The starting design is a 115-residue nanobody, modelled against a bacterial YigZ family protein, where it sits across a helical surface and the neighbouring C-terminal tail. Every structure and every effect on binding described here comes from computation, not experiment.

Target sequence: MTPITKPAEFQVTEQRSRFLAEARPAASLDEIKGVVAAKRKKLRKANHHVWACRFHDDQGRLVEQARDDGEVGRPGMALLELLRHEDLEGMLIVSRIFGGVKLGPGGVKRAFRAAAQGALGKLGARR

Starting nanobody: EVQLVESGGGLVQAGESLRLSCAASGSISKFLIPGWYRQPPGKQREGVAAIFLDDIPLYAESVKGRFAISKANAKNTVYLQMNSLRPEDTAVYYCKVTRRLRDYWGQGTQVTVSS

A model of the two together, with the target as the first chain:
Amino acid sequence: MTPITKPAEFQVTEQRSRFLAEARPAASLDEIKGVVAAKRKKLRKANHHVWACRFHDDQGRLVEQARDDGEVGRPGMALLELLRHEDLEGMLIVSRIFGGVKLGPGGVKRAFRAAAQGALGKLGARR
Amino acid sequence: EVQLVESGGGLVQAGESLRLSCAASGSISKFLIPGWYRQPPGKQREGVAAIFLDDIPLYAESVKGRFAISKANAKNTVYLQMNSLRPEDTAVYYCKVTRRLRDYWGQGTQVTVSS
Repeated sequence: MTPITKPAEFQVTEQRSRFLAEARPAASLDEIKGVVAAKRKKLRKANHHVWACRFHDDQGRLVEQARDDGEVGRPGMALLELLRHEDLEGMLIVSRIFGGVKLGPGGVKRAFRAAAQGALGKLGARR
Repeated sequence: EVQLVESGGGLVQAGESLRLSCAASGSISKFLIPGWYRQPPGKQREGVAAIFLDDIPLYAESVKGRFAISKANAKNTVYLQMNSLRPEDTAVYYCKVTRRLRDYWGQGTQVTVSS
């Protein structure tokens, strides 16, 4: 399992909605709660803060959670699936600022996933 | 260990087209964000195009409408179709893939566009 060791951000615009992704270290649910609260405070125009996490707790147990924050299309699970696919430890959070054009559930899911992939791509180290 | 081999570069005149290929030694479907980058003479490397899961493309503004990225999973290959080439597109073009927070780069292929 590869730890995310530093934060990285990426933004995607889809149908005038903005999707602001961050990939970052996370090792506890309390830490994640603080990250989500800070995003709500900083990004007041964001309607949804979707996140997922994957990490081992102090007893070596795997913790996985996903949250949609009221979005359609289960984008939280899509973020968790990315963490699983890449065998990563940490969290992904994507905040959406609605742009006036509705996306269907599939379009929403794809936009959240695209933004999160962009953030992960910024973390790549050269071999 | 992943190896990437670019091909399809060359010398062309402005307005002409080239198609770059990037063949991967492993399954391309396992990688995030297959993409193309370029380094113009005397400048830093810059992103050109990338393709996300679900085949969503992303392009630099300078190439939108002229370049198209695609992939063929069965052939483990990523393509960049470059149309309406301009002298400012002259650069070494590199393909990149990412897996488990590691970037894998090809050696690059030269594209030179004469006016």

Residues are numbered sequentially along each chain, not by an antibody scheme. In the binder's CDR1, L32 rests against target E86, Q117 and L120, and I33 also meets Q117. CDR2 covers target R110, R113, A114 and Q117, with binder D54 forming a salt bridge to R113. In CDR3, L101 lies among target T2, I4, L88 and L123, while the loop's backbone pairs with the target's tail at A125.

The first trial changes L to R at position 53 and I to A at position 56. Here is the call for this pair: predicted binding is sharply down. Binder L53 lies against target Q117 and hydrogen-bonds to it through its backbone, while binder I56 leans on target R110. After the substitutions, the nanobody cannot be placed reliably. Alanine may be too short to replace isoleucine, but this trial alone cannot separate the two changes.

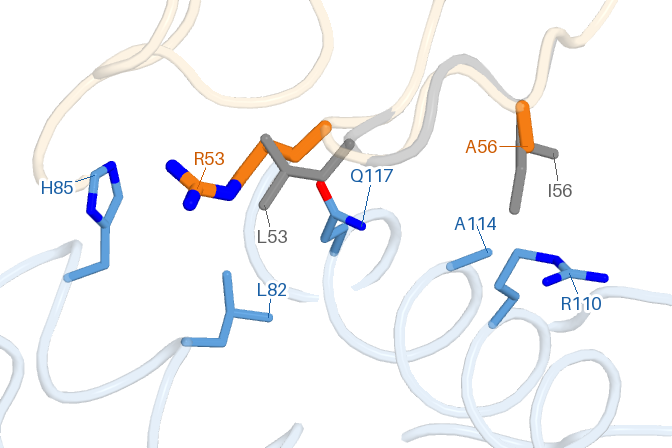
L to R at position 53 and I to A at position 56, with old side chains gray, new ones orange, and target residues including R110 and Q117 blue. In every panel, a dashed line is a polar contact in that particular model; the discussion ignores those that don't recur across predictions.

The next trial changes L to H at position 53 and I to Q at position 56. Versus the running best, still the starting design, this pair is predicted to bind far worse. No dependable binding geometry emerges. Both substitutions put polar groups where hydrocarbon meets target Q117 and R110, so lost nonpolar contact is a plausible cause.

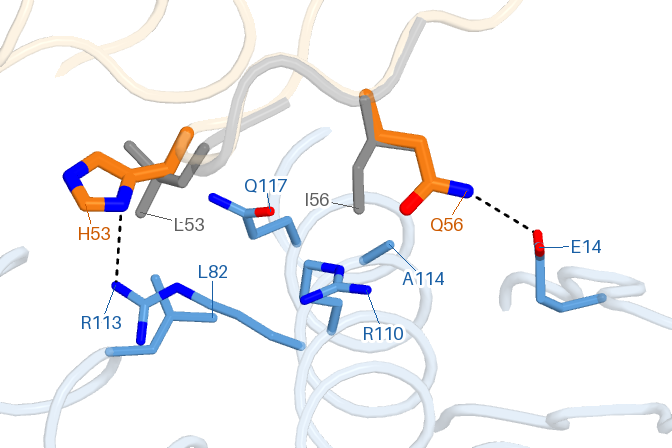
L to H at position 53 and I to Q at position 56, with target R110, R113, A114 and Q117.

Changing R to I at position 102 strengthens predicted binding to the target. This CDR3 arginine only grazes target G124, A125 and R127, whereas isoleucine settles against R127. It probably helps by removing a positive charge near another and offering a nonpolar surface to the target arginine's carbon chain. I102 is carried forward.

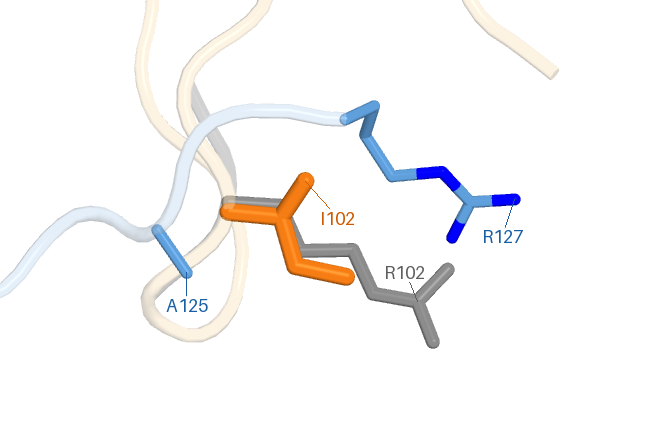
R to I at position 102, with target A125 and R127.

Introduce I to F at position 33 with R to E at position 100, and what you get is a steep decline in predicted binding. Beforehand, binder I33 touches target Q117 and the backbone of binder R100 bonds to target E86; afterwards, the complex has no trustworthy arrangement. The ring may crowd the helix, or the glutamate may be repelled by target E86 and D87.

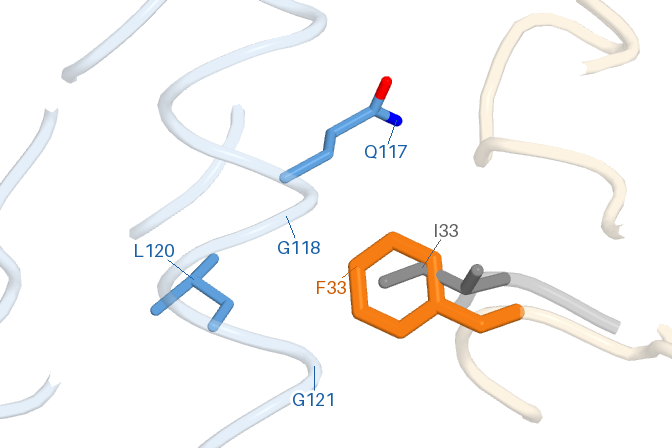
I to F at position 33, with target Q117, G118, L120 and G121.

Here is the call for S to E at position 29 with D to N at position 103: computed binding is down. Binder residue 29 only brushes target H85 in either form. N103 keeps the aspartate's contacts with target G124 and A125 and adds hydrogen bonds to the backbone of G124 and R127. These contacts do not explain the decline, and they show that extra hydrogen bonds need not mean a better design.

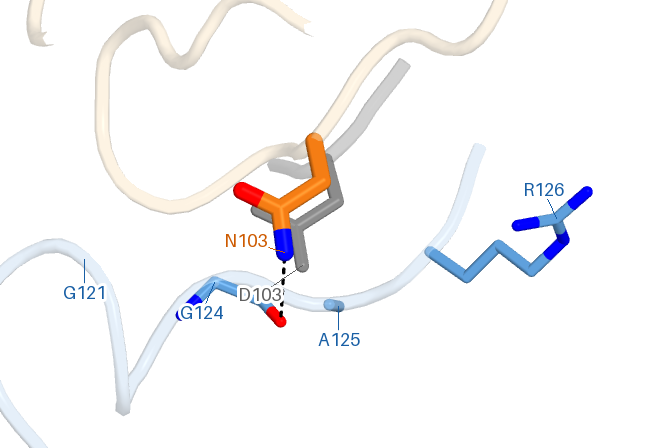
D to N at position 103, with target G124, A125 and R126.

Versus the running best, I to E at position 33 is expected to bind much worse. Isoleucine rests on target Q117, while the glutamate variant finds no convincing placement. A likely reason is the cost of drawing a charged group out of water to lie against an uncharged stretch of helix.

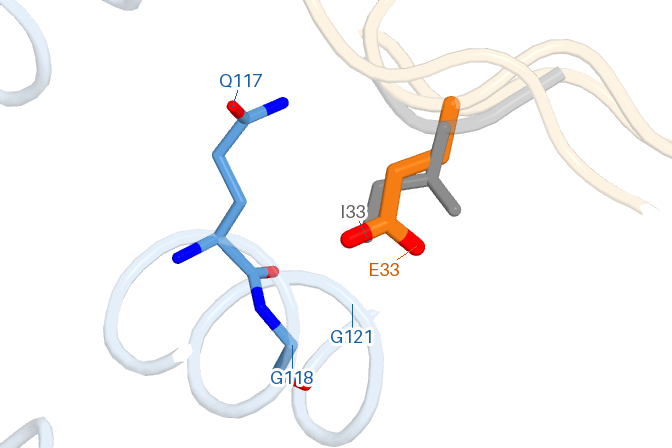
I to E at position 33, with target Q117, G118 and G121.

Changing L to W at position 101 greatly weakens modelled binding. Leucine fits among target T2, I4, L88 and L123, and its backbone bonds to that of A125. With tryptophan, the nanobody's position becomes uncertain. Both side chains are hydrophobic, so the trouble is probably size and shape: this recess seems unable to take a broad, rigid ring system.

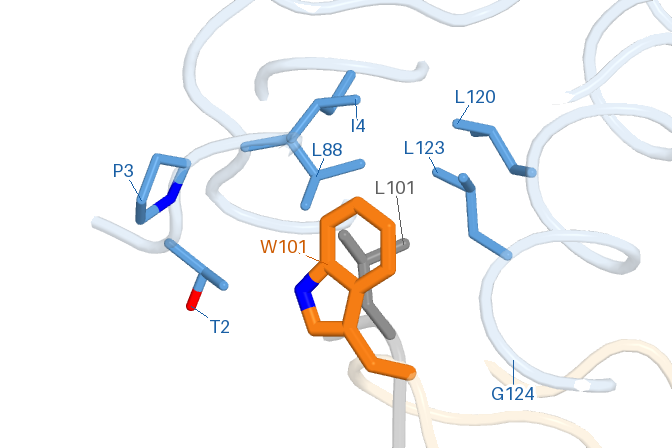
L to W at position 101, with target T2, I4, L88 and L123.

Introduce R to Y at position 99 and the prediction is a decline in binding. Binder R99 forms a salt bridge with target E86 and a hydrogen bond to the backbone of H85. Tyrosine holds no lasting contact, which suggests that this acidic spot suits arginine's charge and flexible reach.

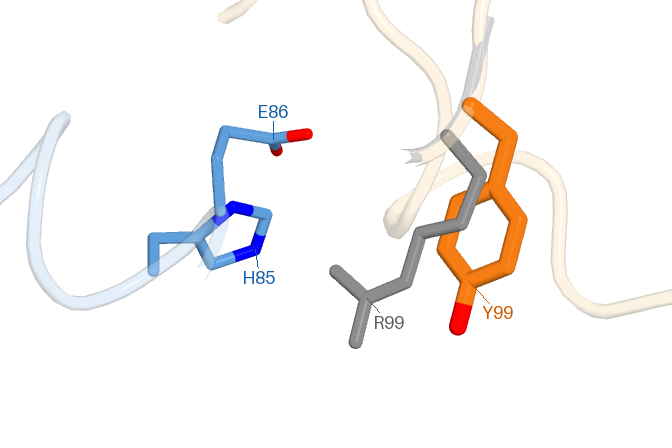
R to Y at position 99, with target H85 and E86.

For L to R at position 53 on its own, the call is that predicted binding is about flat. The side chain stops resting on target Q117, but the backbone hydrogen bond to that residue survives. This points to A56, or the combination, as the problem in the first trial, although the running best has since gained I102.

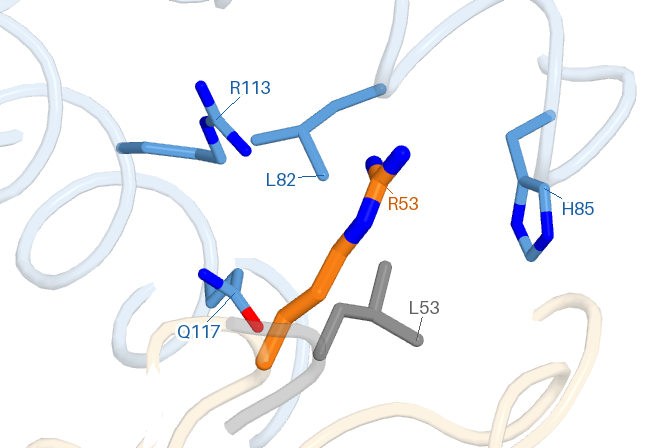
L to R at position 53, with target L82, H85, R113 and Q117.

Versus the running best, R to K at position 100 is predicted to bind about equally well. The hydrogen bond to target E86 comes from the binder's backbone, so lysine preserves it, along with the positive charge. Binder I33 slips away from target Q117 at little apparent cost. R100 stays.

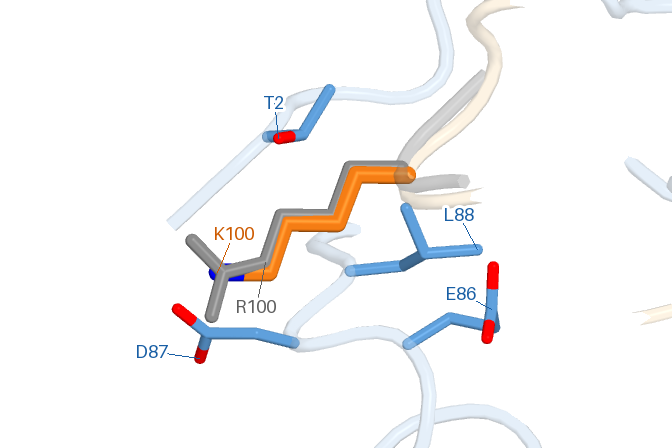
R to K at position 100, with target E86, D87 and L88.

Changing I to N at position 33 weakens computed binding to the target. Asparagine trades isoleucine's packing against target Q117 for a hydrogen bond to that residue's backbone. The new bond may not repay the amide's lost contact with water. Taken with the glutamate result, this suggests that polar side chains suit the position poorly.

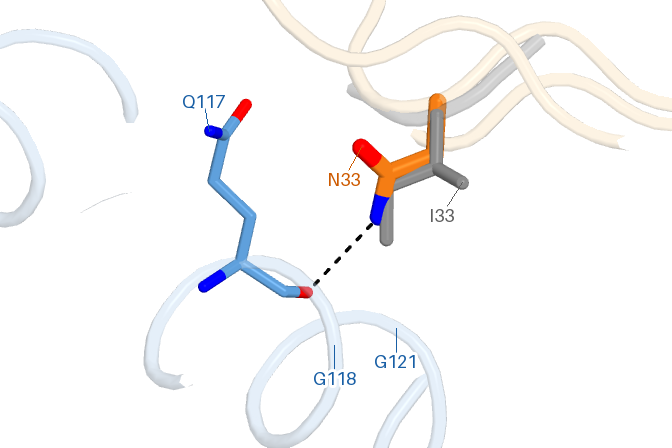
I to N at position 33, with target Q117, G118 and G121.

Introduce P to L at position 34 and what you get is a large improvement in predicted binding. Neither residue keeps up any contact with the target. Elsewhere, binder E1 gains packing against target R127, while binder I33 and L53 lose theirs against Q117. Those shifts hardly explain the gain. Replacing proline frees the backbone and restores an amide hydrogen, so the effect may come through the nanobody's own shape. L34 joins I102 in the running best.

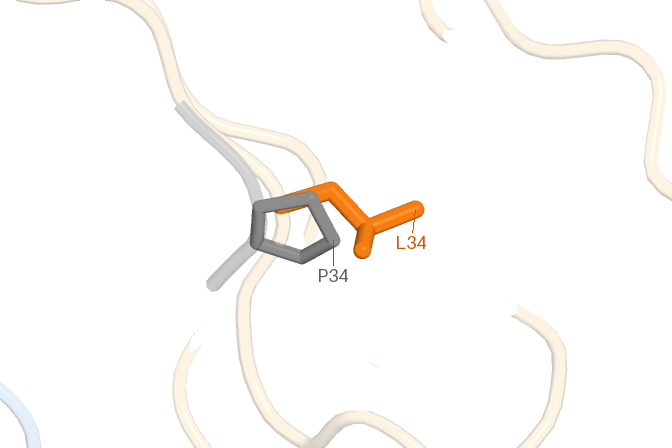
P to L at position 34, with no target residue near enough to draw.

Here is the call for R to Y at position 99, now alongside L34: predicted binding is far down. In this setting both arginine and tyrosine merely skim target E86. However, binder L101 loses target T2 and I4, and binder E1 no longer packs against R127. The damage therefore seems indirect, perhaps through a change in how CDR3 sits.

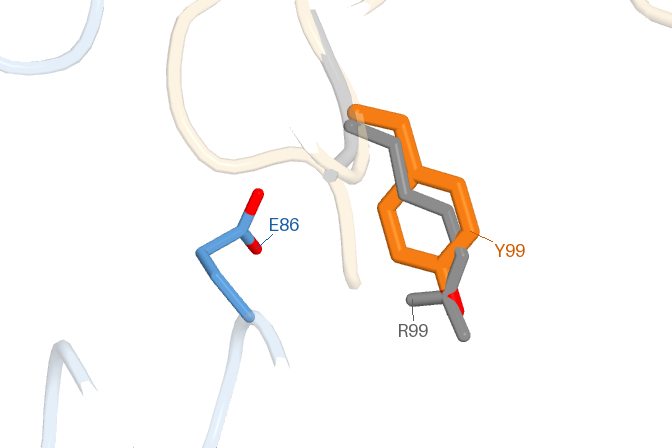
R to Y at position 99, with target E86.

Versus the running best, L to H at position 32 binds far worse in the prediction. Leucine spans target E86, Q117 and L120, whereas histidine offers a hydrogen bond to E86. Binder F31 gains contact with target E81, L82 and H85, but binder L53, D54 and W105 lose packing against H85, R113 and R126, respectively. Leucine's nonpolar fit appears to help seat the wider interface.

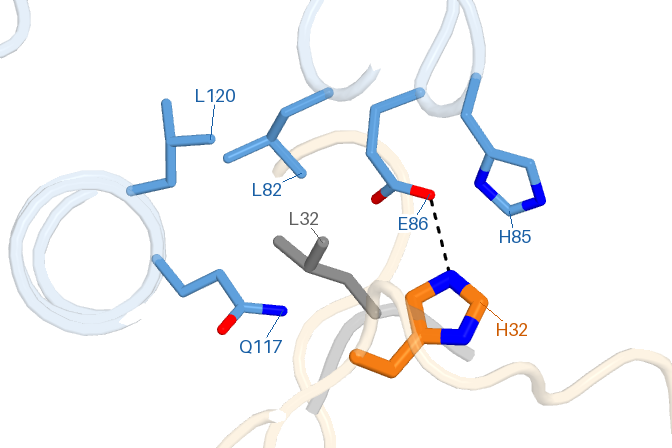
L to H at position 32, with target H85, E86, Q117 and L120.

Changing Y to M at position 104 leaves modelled binding essentially unchanged. Methionine lies against target R127 as tyrosine does, and binder L53 regains its packing against target Q117. An aromatic ring seems unnecessary here, but the running best keeps Y104.

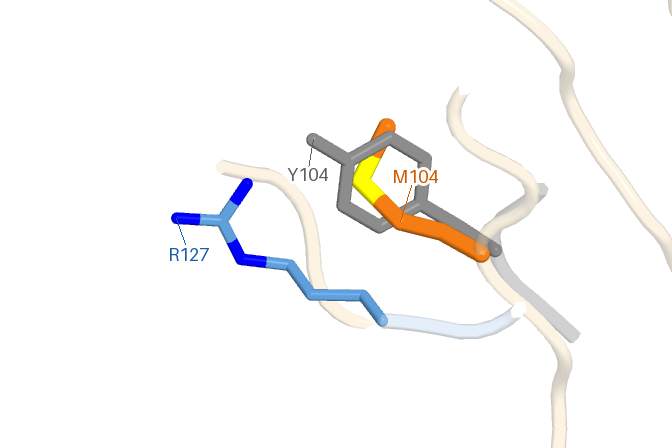
Y to M at position 104, with target R127.

Introduce R to H at position 100 and the expected result is a decline in binding. Histidine retains both the backbone hydrogen bond and the packing with target E86, but binder L101 loses target I4. Since lysine is tolerated in an earlier design, a long, positive side chain may suit target E86 and D87 better than a short, mostly neutral ring.

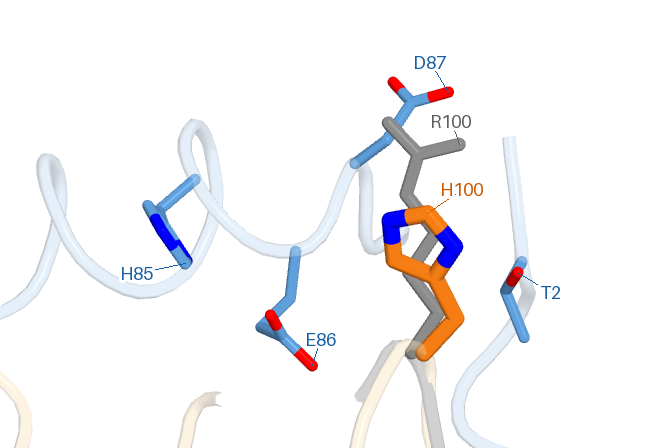
R to H at position 100, with target H85, E86 and D87.

The call for L to K at position 53 is that computed binding is steeply down. In the running best, leucine leans on target H85 and its backbone bonds to Q117. Lysine sustains neither contact, and binder D54 loses its packing against target R113. Charge alone is an unlikely explanation, given the earlier tolerance of arginine; lysine seems simply to find no partner.

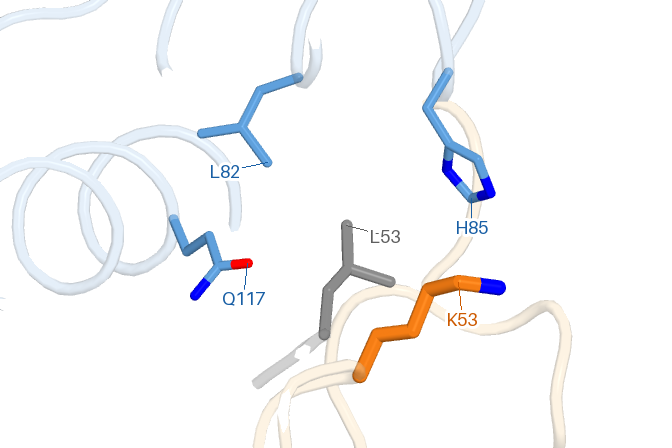
L to K at position 53, with target L82, H85 and Q117.

Versus the running best, L to R at position 53 with T to R at position 98 is predicted to bind better. Binder R53 gives up the backbone bond to target Q117, but stays against H85, hydrogen-bonds to it and forms a salt bridge with E81. Arginine's flat, branched tip can combine such roles more readily than lysine's amine. Binder R98 reaches the backbone of target L120 and L123, where threonine has no stable contact.

Elsewhere, binder K30, D54 and I56 gain contacts with target H85, Q117 and A114, respectively, while binder E1 lets go of R127 and L32 of Q117. Both substitutions are kept, and neither can be credited alone.

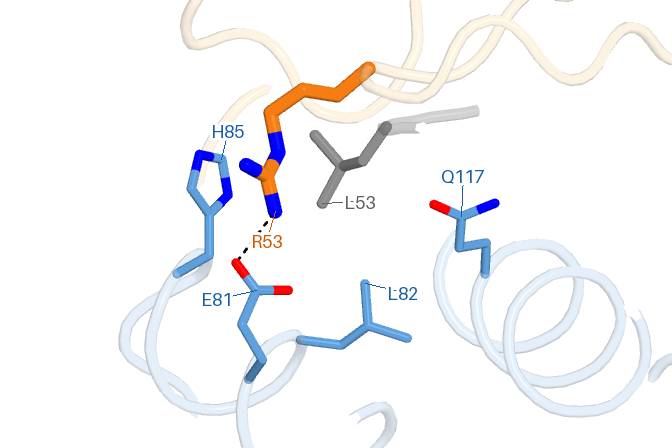
L to R at position 53, with target E81, L82, H85 and Q117.

The best design overall carries P to L at position 34, L to R at position 53, T to R at position 98 and R to I at position 102. It is predicted to bind far better than the start, with a confidently modelled interface.

Final nanobody: EVQLVESGGGLVQAGESLRLSCAASGSISKFLILGWYRQPPGKQREGVAAIFRDDIPLYAESVKGRFAISKANAKNTVYLQMNSLRPEDTAVYYCKVRRRLIDYWGQGTQVTVSS

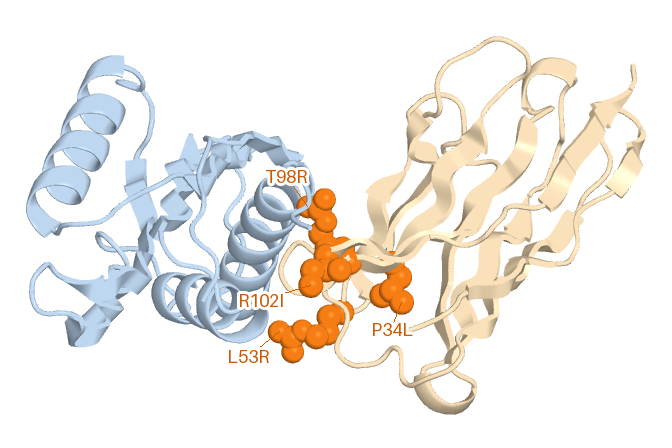
The whole final complex, with the target pale blue, the binder pale orange and the side chains that differ from the start as orange spheres.

Against this target, the predictions favor aliphatic side chains of moderate size: binder L32 against target E86 and L120, L101 against target L88 and L123, and I102 beside target R127. They also favor leucine over proline at position 34 and keeping I33, although neither holds a direct contact in the final complex. I56 is worth retaining too, though it is only ever changed in pairs.

Around these, the predictions favor long, positive side chains: arginine at binder position 99 and arginine or lysine at 100, near target E86 and D87. Arginines at 53 and 98 are favored as a pair, the first meeting target E81 and H85 and the second the backbone of target L120 and L123. Binder D54 supplies the opposite charge for target R113, and position 104 accepts tyrosine or methionine. The choices to avoid are histidine at 32 or 100, glutamate or asparagine at 33, lysine at 53, tyrosine at 99 and tryptophan at 101.